Side-chain swaps in an antibody Fv directed at RelE

The target is the addiction module toxin RelE from Burkholderia, possibly a single domain of it. The site spans a strand near the N-terminus, neighbouring helices and their loops, and mixes charged with hydrophobic side chains. All structures and binding effects described here are computed, and none has been measured.

Target sequence: MAIKSIRRKARFQKEYDGLTDELRGQVDDALRDLMSDPIPAGRRFHSLNGFKNPKIYTIDVTSNKAYKISVEIDGTCATLRRVATHREIDRAP

Starting Fv: VH: QVQLQQSGPELVRPGVSVKISCKGSGYTFSNSALHWVKQSHAESLEWIGVIFTKNGNTNYNQKFKDKATMTVDISSSTAYLELARLTSEDSAIYYCARDYIVFMSLDYWGQGTLVTVSS VL: DIVMTQTPKFLLVSAGDKVTITCKASQSIEASITWYQQKPGQSPKLLIYYASKRNTGVPDRFTGSGYGTDFTFTISTVQAEDLAVYFCQQTDNYPLTFGGGTKVEIK

Predicted complex (target, then binder):
């Protein structure tokens, strides 16, 4: 099912607020794509191994894959956990 | 600049359907969601639903699921709201409004379409 | 559905007065609240989003605050042009719901 609603954890909002205007715009584009059916393949949306309670997904933000968003999904509701560098997200999603 | 231009006022009899249009310009239409909002009087706003313009996916307020149908034509950058089997309770101003990306804050609103259902 | 209880319904104030409007959510919406202004004969206009963030071009006299269930919108020094109906809207979960509005008149 396509994502129909988005919530934000406080950490996501803090990290989002700390981005440049350009990078926030790229995050917004990724979130529009998260709401698409299907999500574009270039966003590399996928679940992370080793996370089950809750299950955690990531979606790429930048074309150079430097930034990602980590997401929890419950039904059609996505909760945004973090937006940070690829390295940070892989280490602590 | 960003504009949402709605179709003109409708005066209709009970039992008829009406279809309202909302044309977006000044931005990439497929990169947004459009919401529809009913205003019955000055202090009454009700959310009808949202349509994601890229793929046509919808989420309706349950109150309106049997009343309203939202569609989009990406090629003309136009969204539509169809209201079925109108009664006097459907008389209102209907707005389309642009979503401030996935956060459901409505940053640009159309001018509104007055629908009057007369007996 | 999340009920947004907005008070007061009506304010009659003098230019220069402070206006305070509150919205209470029936459950926590964290900071997912938006405030709109609707001047007579016009469409609503977004003033404040995410509880406290001003939209582009919105004067500093308009502020918002709160977290969880209790939210406040303030006009620090009201001006004649601020005559409008003000609405809160929760943006946390479907269906999106509005407060009942506050009509602000300037005497």
């Amino acid at each position: 099912m396509a994502i129909k609603s988005i919530r934000r954890k406080a950490r996501f909002q803090k990290e989002y607020d700390g981005l440049t205007d350009e990078l926030r715009g790229q995050v917004d584009d990724a979130l529009r794509d998260l709401m698409s059916d299907p999500i574009p393949a270039g966003r590399r949306f996928h679940s992370l191994n080793g996370f089950k309670n809750p299950k955690i997904y990531t979606i790429d933000v930048t074309s150079n894959k430097a930034y990602k968003i980590s997401v929890e999904i419950d039904g059609t509701c996505a909760t945004l956990r973090r937006v940070a560098t690829h390295r940070e997200i892989d280490r602590a999603p | 600049q960003v504009q949402l231009q709605q179709s003109g006022p409708e005066l209709v009899r009970p039992g008829v359907s009406v279809k309202i249009s909302c044309k977006g310009s000044g931005y990439t239409f497929s990169n947004s969601a459009l919401h529809w909002v009913k205003q019955s009087h000055a202090e009454s706003l009700e959310w009808i639903g949202v349509i994601f313009t890229k793929n046509g996916n919808t989420n309706y307020n349950q109150k309106f699921k049997d009343k309203a149908t939202m569609t989009v034509d990406i090629s003309s950058s136009t969204a539509y709201l169809e209201l079925a089997r109108l009664t006097s309770e459907d008389s209102a101003i209907y707005y389309c409004a642009r979503d401030y990306i996935v956060f459901m804050s409505l940053d640009y609103w159309g001018q509104g379409t007055l629908v009057t259902v007369s007996s | 559905d999340i009920v947004m209880t907005q008070t007061p319904k009506f304010l009659l104030v003098s230019a220069g007065d402070k206006v305070t409007i509150t919205c209470k959510a029936s459950q926590s919406i964290e900071a997912s609240i938006t405030w709109y202004q609707q001047k007579p004969g016009q469409s609503p206009k977004l003033l404040i989003y995410y509880a406290s963030k001003r939209n582009t071009g919105v004067p500093d006299r308009f502020t918002g605050s709160g977290y969880g269930t209790d939210f406040t919108f303030t006009i620090s020094t009201v001006q004649a042009e601020d005559l409008a109906v003000y609405f809160c809207q929760q943006t946390d979960n479907y269906p999106l719901t509005f407060g009942g509005g506050t009509k602000v008149e300037i005497k």

Binder residues are labelled HC (heavy chain) or LC (light chain) and numbered sequentially along each chain. Unlabelled residues belong to RelE. Each variant is built from, and compared with, the parent, the best design so far.

With HC Ser32Thr, in CDR-H1, the modelled interaction is essentially unchanged. Serine only grazes Arg32 and threonine makes no lasting contact, so little seems at stake. The parent is retained.

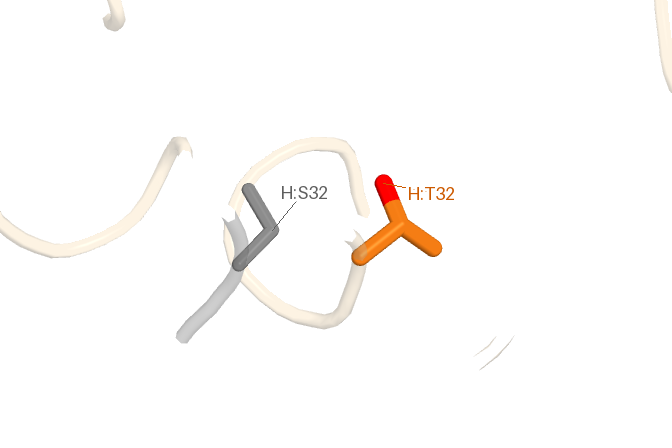
HC Ser32Thr has no target residue near enough to draw; close-ups show old side chains in gray, new ones in orange and target residues in blue. Here and below, any dashes link polar atoms that lie close in one sampled model; the discussion ignores those that don't recur across predictions.

Combining HC Asn31Ile, HC Phe103Tyr and LC Asp92Glu makes binding far less likely, by the model. In the parent, these positions provide a backbone hydrogen bond with Arg32, packing against Arg8 and Leu31, and a salt bridge to Arg7, respectively. The variant cannot be placed reliably on RelE, and no single swap can be blamed.

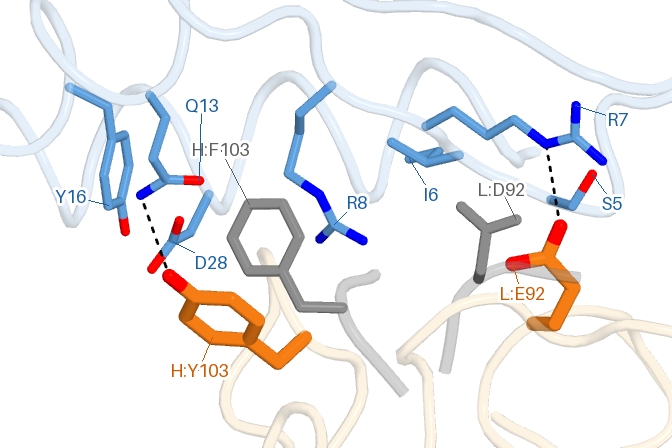
HC Phe103Tyr and LC Asp92Glu, with Arg7, Arg8 and Gln13.

LC Asn93Gly, in CDR-L3, leaves predicted binding about level. Asparagine has no stable partner to lose, and glycine only brushes Lys4 and Ser5. HC Phe103 gains contact with Ile6, but the swap is not kept.

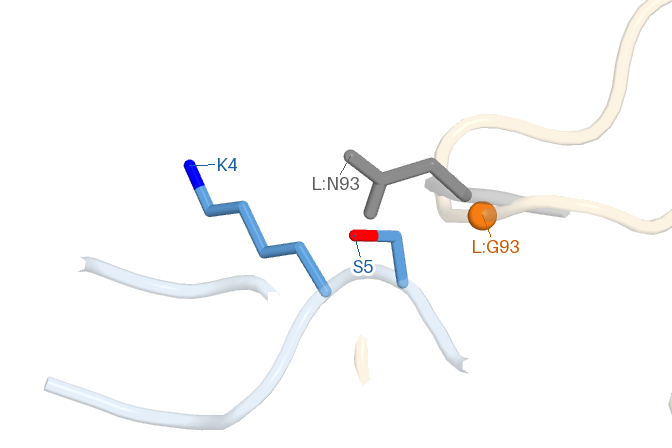
LC Asn93Gly beside Lys4 and Ser5, with the old binder laid onto the new pose.

When LC Lys53Arg is made in CDR-L2, the modelled interaction gets stronger. Arginine preserves the salt bridge to Asp17 and also rests against Gln13, while LC Tyr50 gains a hydrogen bond to the Ala10 backbone. The broad guanidinium group probably covers more of the helix with the same charge. This variant becomes the parent.

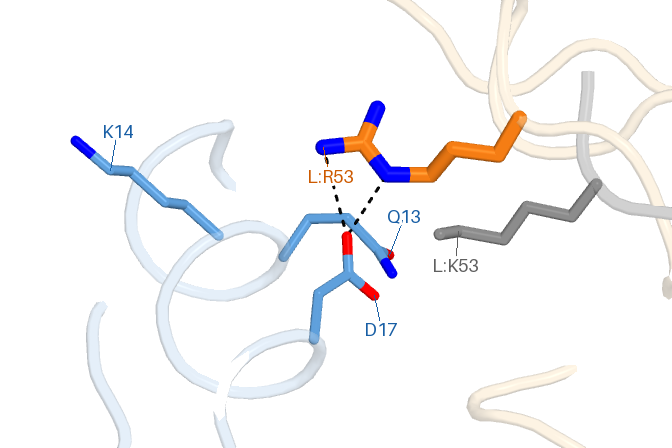
LC Lys53Arg, with Gln13, Lys14 and Asp17.

HC Phe52Tyr weakens the modelled interaction and is dropped. This CDR-H2 phenylalanine lies against Met35, which tyrosine scarcely reaches. The added hydroxyl may be poorly accommodated beside the nonpolar methionine.

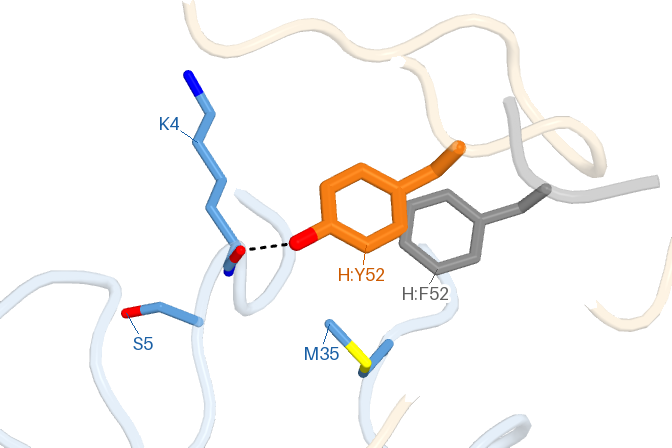
HC Phe52Tyr, with Lys4, Ser5 and Met35.

LC Asp92Leu, in CDR-L3, has little effect on predicted binding. Leucine gives up the Arg7 salt bridge but still lies along that side chain, and its backbone hydrogen bonds to that of Ile6. The pose shifts, trading contacts elsewhere and bringing HC Lys54 near the similarly charged Arg43. Gains and losses apparently cancel, and the parent stays.

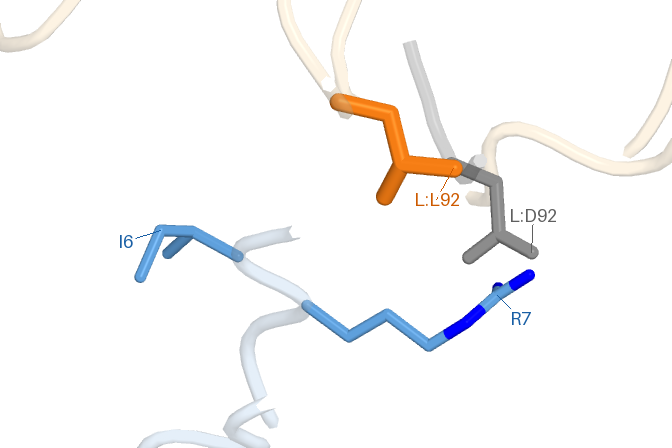
LC Asp92Leu, with Ile6 and Arg7.

The variant carrying HC Ser32Thr, HC Tyr100Leu and LC Ser32His is much less likely to bind, by the model, and yields no dependable complex. Neither serine has a steady contact in the parent, and HC Tyr100 only skims Asp28 and Arg32. The threonine was tolerated alone earlier, so suspicion falls on the other two swaps.

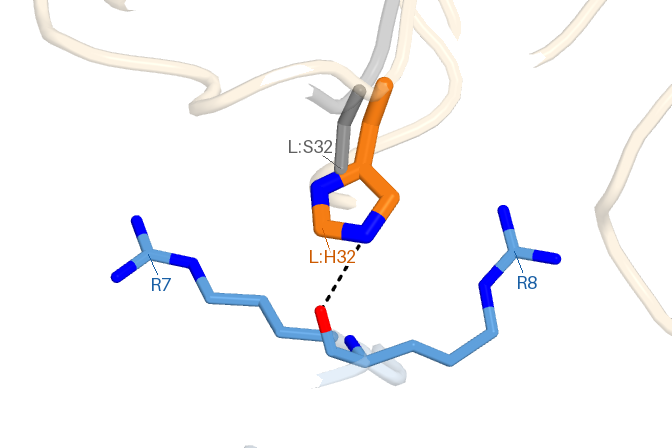
LC Ser32His, with Arg7 and Arg8.

HC Phe52Trp, HC Tyr100Asp and LC Tyr50His together also make binding far less likely, by the model, with no credible pose. They alter the Met35 contact, place an acid near Asp28, and remove a tyrosine that packs against Arg8 and Gln13 and hydrogen bonds to the Arg8 and Ala10 backbone. Any of these could contribute.

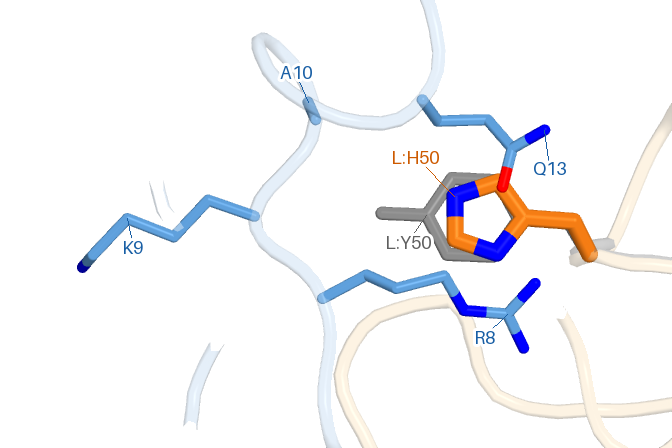
LC Tyr50His near Arg8, Ala10 and Gln13, with the variant laid onto the earlier design's pose.

LC Ser32Ile alone sharply lowers the predicted likelihood of binding. No reliable pose emerges, and lost contacts cannot explain this, since the CDR-L1 serine has no steady ones. As histidine here also accompanied a steep decline, there may be little room for bulk near Arg8.

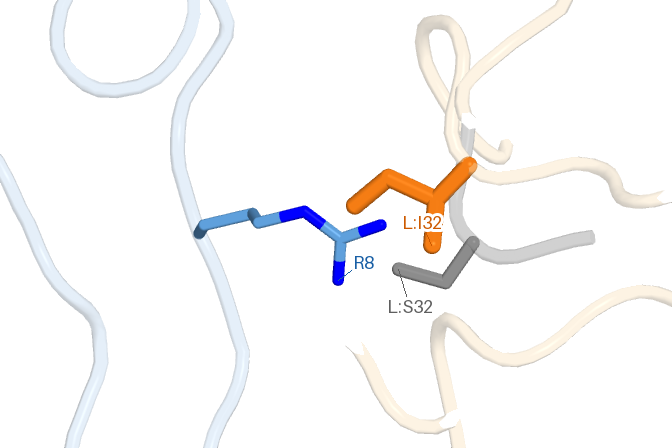
LC Ser32Ile beside Arg8.

With HC Phe103Tyr, LC Asp92Leu and LC Asn93Ile, the modelled interaction gets much stronger, and the variant becomes the parent. The CDR-H3 ring leaves Ile6 and Leu31 to lie against Arg8 and hydrogen bond to Gln13, a bond the phenylalanine side chain cannot make. LC Leu92 loses the salt bridge but keeps its packing on Arg7 and gains a backbone hydrogen bond with Ser5. LC Ile93 covers Lys4 and Ser5, where asparagine had no steady contact. The pose shifts too, with HC Phe52 and HC Asp99 engaging Arg32 as HC Asn31 moves to Asp29.

The credit belongs to the combination, since the leucine alone was neutral and the tyrosine appeared earlier in a poorly performing variant.

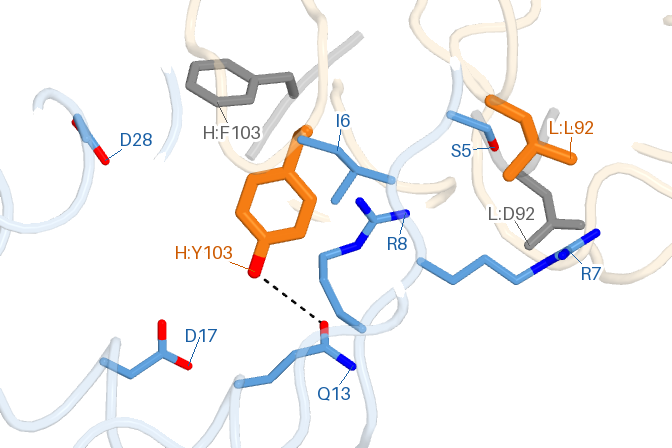
HC Phe103Tyr and LC Asp92Leu, with Ser5, Arg7, Arg8 and Gln13.

HC Met104Phe, in CDR-H3, makes the modelled interaction much weaker. Methionine packs against Ser5 and Ile6, whereas phenylalanine meets Ile6 and Met35. HC Ile101 loses Leu31, and LC Leu92 loses its bond with Ser5, suggesting that the rigid ring displaces neighbours that the flexible chain accommodates.

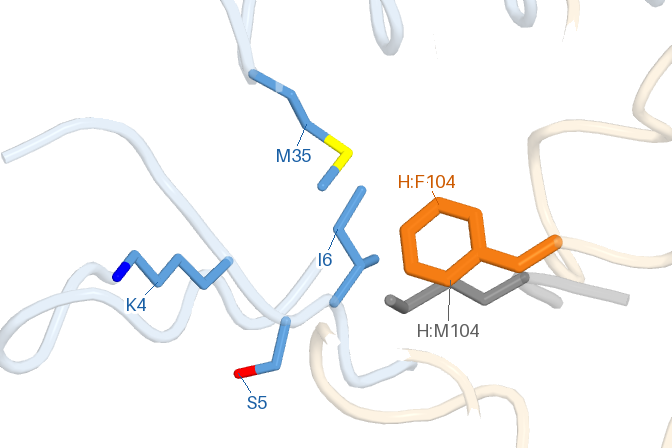
HC Met104Phe, with Ser5, Ile6 and Met35.

A large drop in predicted binding also follows HC Ile101Asn. Isoleucine nestles among Ile6, Asp28, Leu31, Arg32 and Met35, while asparagine makes only glancing contact with Asp28 and Arg32. Other contacts rearrange around Arg32, but new backbone hydrogen bonds apparently cannot replace the hydrophobic packing. The parent stands.

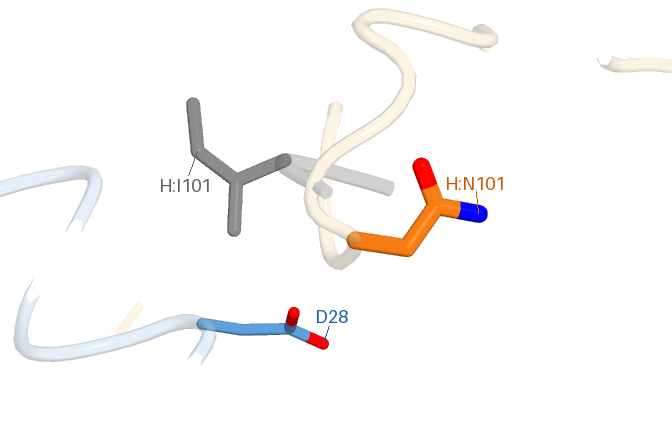
HC Ile101Asn near Asp28, with the old binder laid onto the new pose.

HC Lys54His, HC Val102Trp and LC Arg53Tyr give a variant far less likely to bind, by the model, and without a trustworthy pose. The basic residues that pair with Asp33 and Asp17 are both removed. Tryptophan also replaces a valine fitted among Arg8, Tyr16 and Leu31, with a backbone hydrogen bond to Arg8. Lost charge pairing and crowding are both plausible causes.

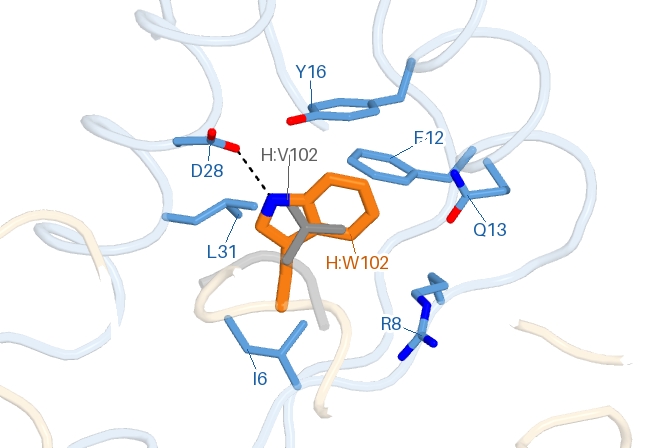
HC Val102Trp, with Arg8, Phe12, Tyr16 and Leu31.

LC Tyr50Asp, in CDR-L2, strengthens the modelled interaction and is carried forward. Tyrosine packs against Arg8 and Gln13 and hydrogen bonds to the latter, whereas aspartate forms a salt bridge with Arg8. That pairing seems to outweigh the loss of the ring and of several other contacts, including a hydrogen bond from LC Ser32 to Arg8.

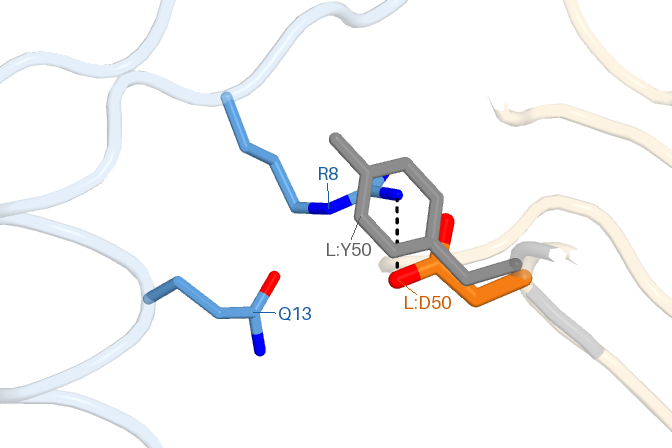
LC Tyr50Asp, with Arg8 and Gln13.

Predicted binding holds roughly steady with LC Leu92Gln, which is not adopted. Glutamine keeps both the backbone hydrogen bond with Ser5 and the packing against Arg7, so neither appears to need a nonpolar side chain.

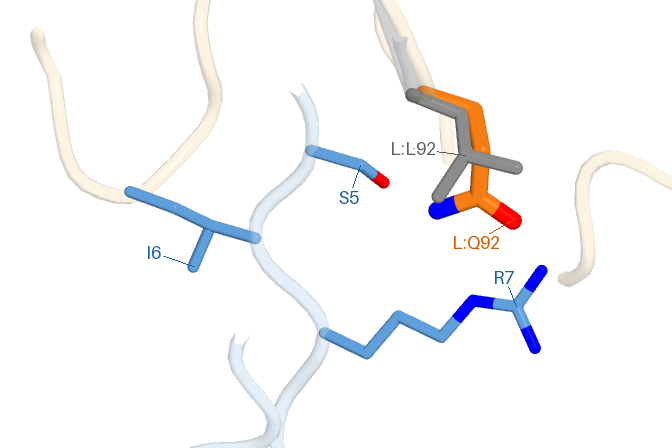
LC Leu92Gln, with Ser5, Ile6 and Arg7.

The best design overall carries HC Phe103Tyr with LC Tyr50Asp, Lys53Arg, Asp92Leu and Asn93Ile. Its interface is confidently predicted, and by the model it is far more likely to bind than the starting Fv.

Final Fv: VH: QVQLQQSGPELVRPGVSVKISCKGSGYTFSNSALHWVKQSHAESLEWIGVIFTKNGNTNYNQKFKDKATMTVDISSSTAYLELARLTSEDSAIYYCARDYIVYMSLDYWGQGTLVTVSS VL: DIVMTQTPKFLLVSAGDKVTITCKASQSIEASITWYQQKPGQSPKLLIYDASRRNTGVPDRFTGSGYGTDFTFTISTVQAEDLAVYFCQQTLIYPLTFGGGTKVEIK

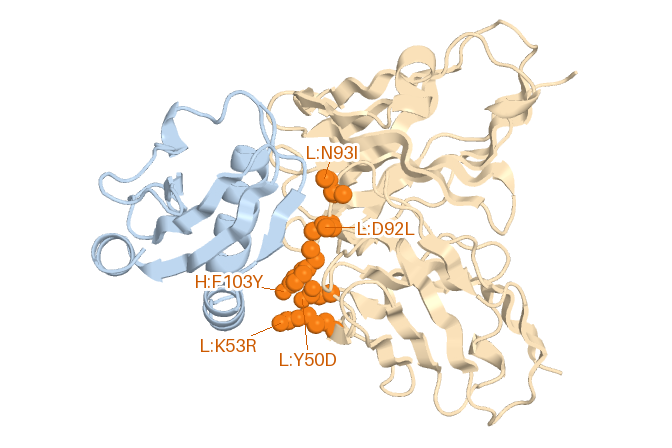
The whole final complex, with RelE pale blue, the Fv pale orange and side chains that differ from the start as orange spheres.

On this target, the predictions favor a hydrophobic centre bordered by complementary charges. HC Ile101 and HC Val102 supply aliphatic packing around Leu31, and HC Phe52 covers Met35. Around them, the preferred arrangement has an acid at LC 50 for Arg8, arginine at LC 53 for Asp17, and lysine at HC 54 for Asp33, with HC Asp99 and LC Glu30 pairing with Arg32 and Arg7. HC Tyr103, reaching Gln13, and LC Ile93, against Lys4 and Ser5, are favored as part of a set with LC Leu92, where glutamine serves about equally well. The predictions argue against bulk at LC 32, a rigid ring at HC 104, an added hydroxyl at HC 52 and a polar replacement at HC 101.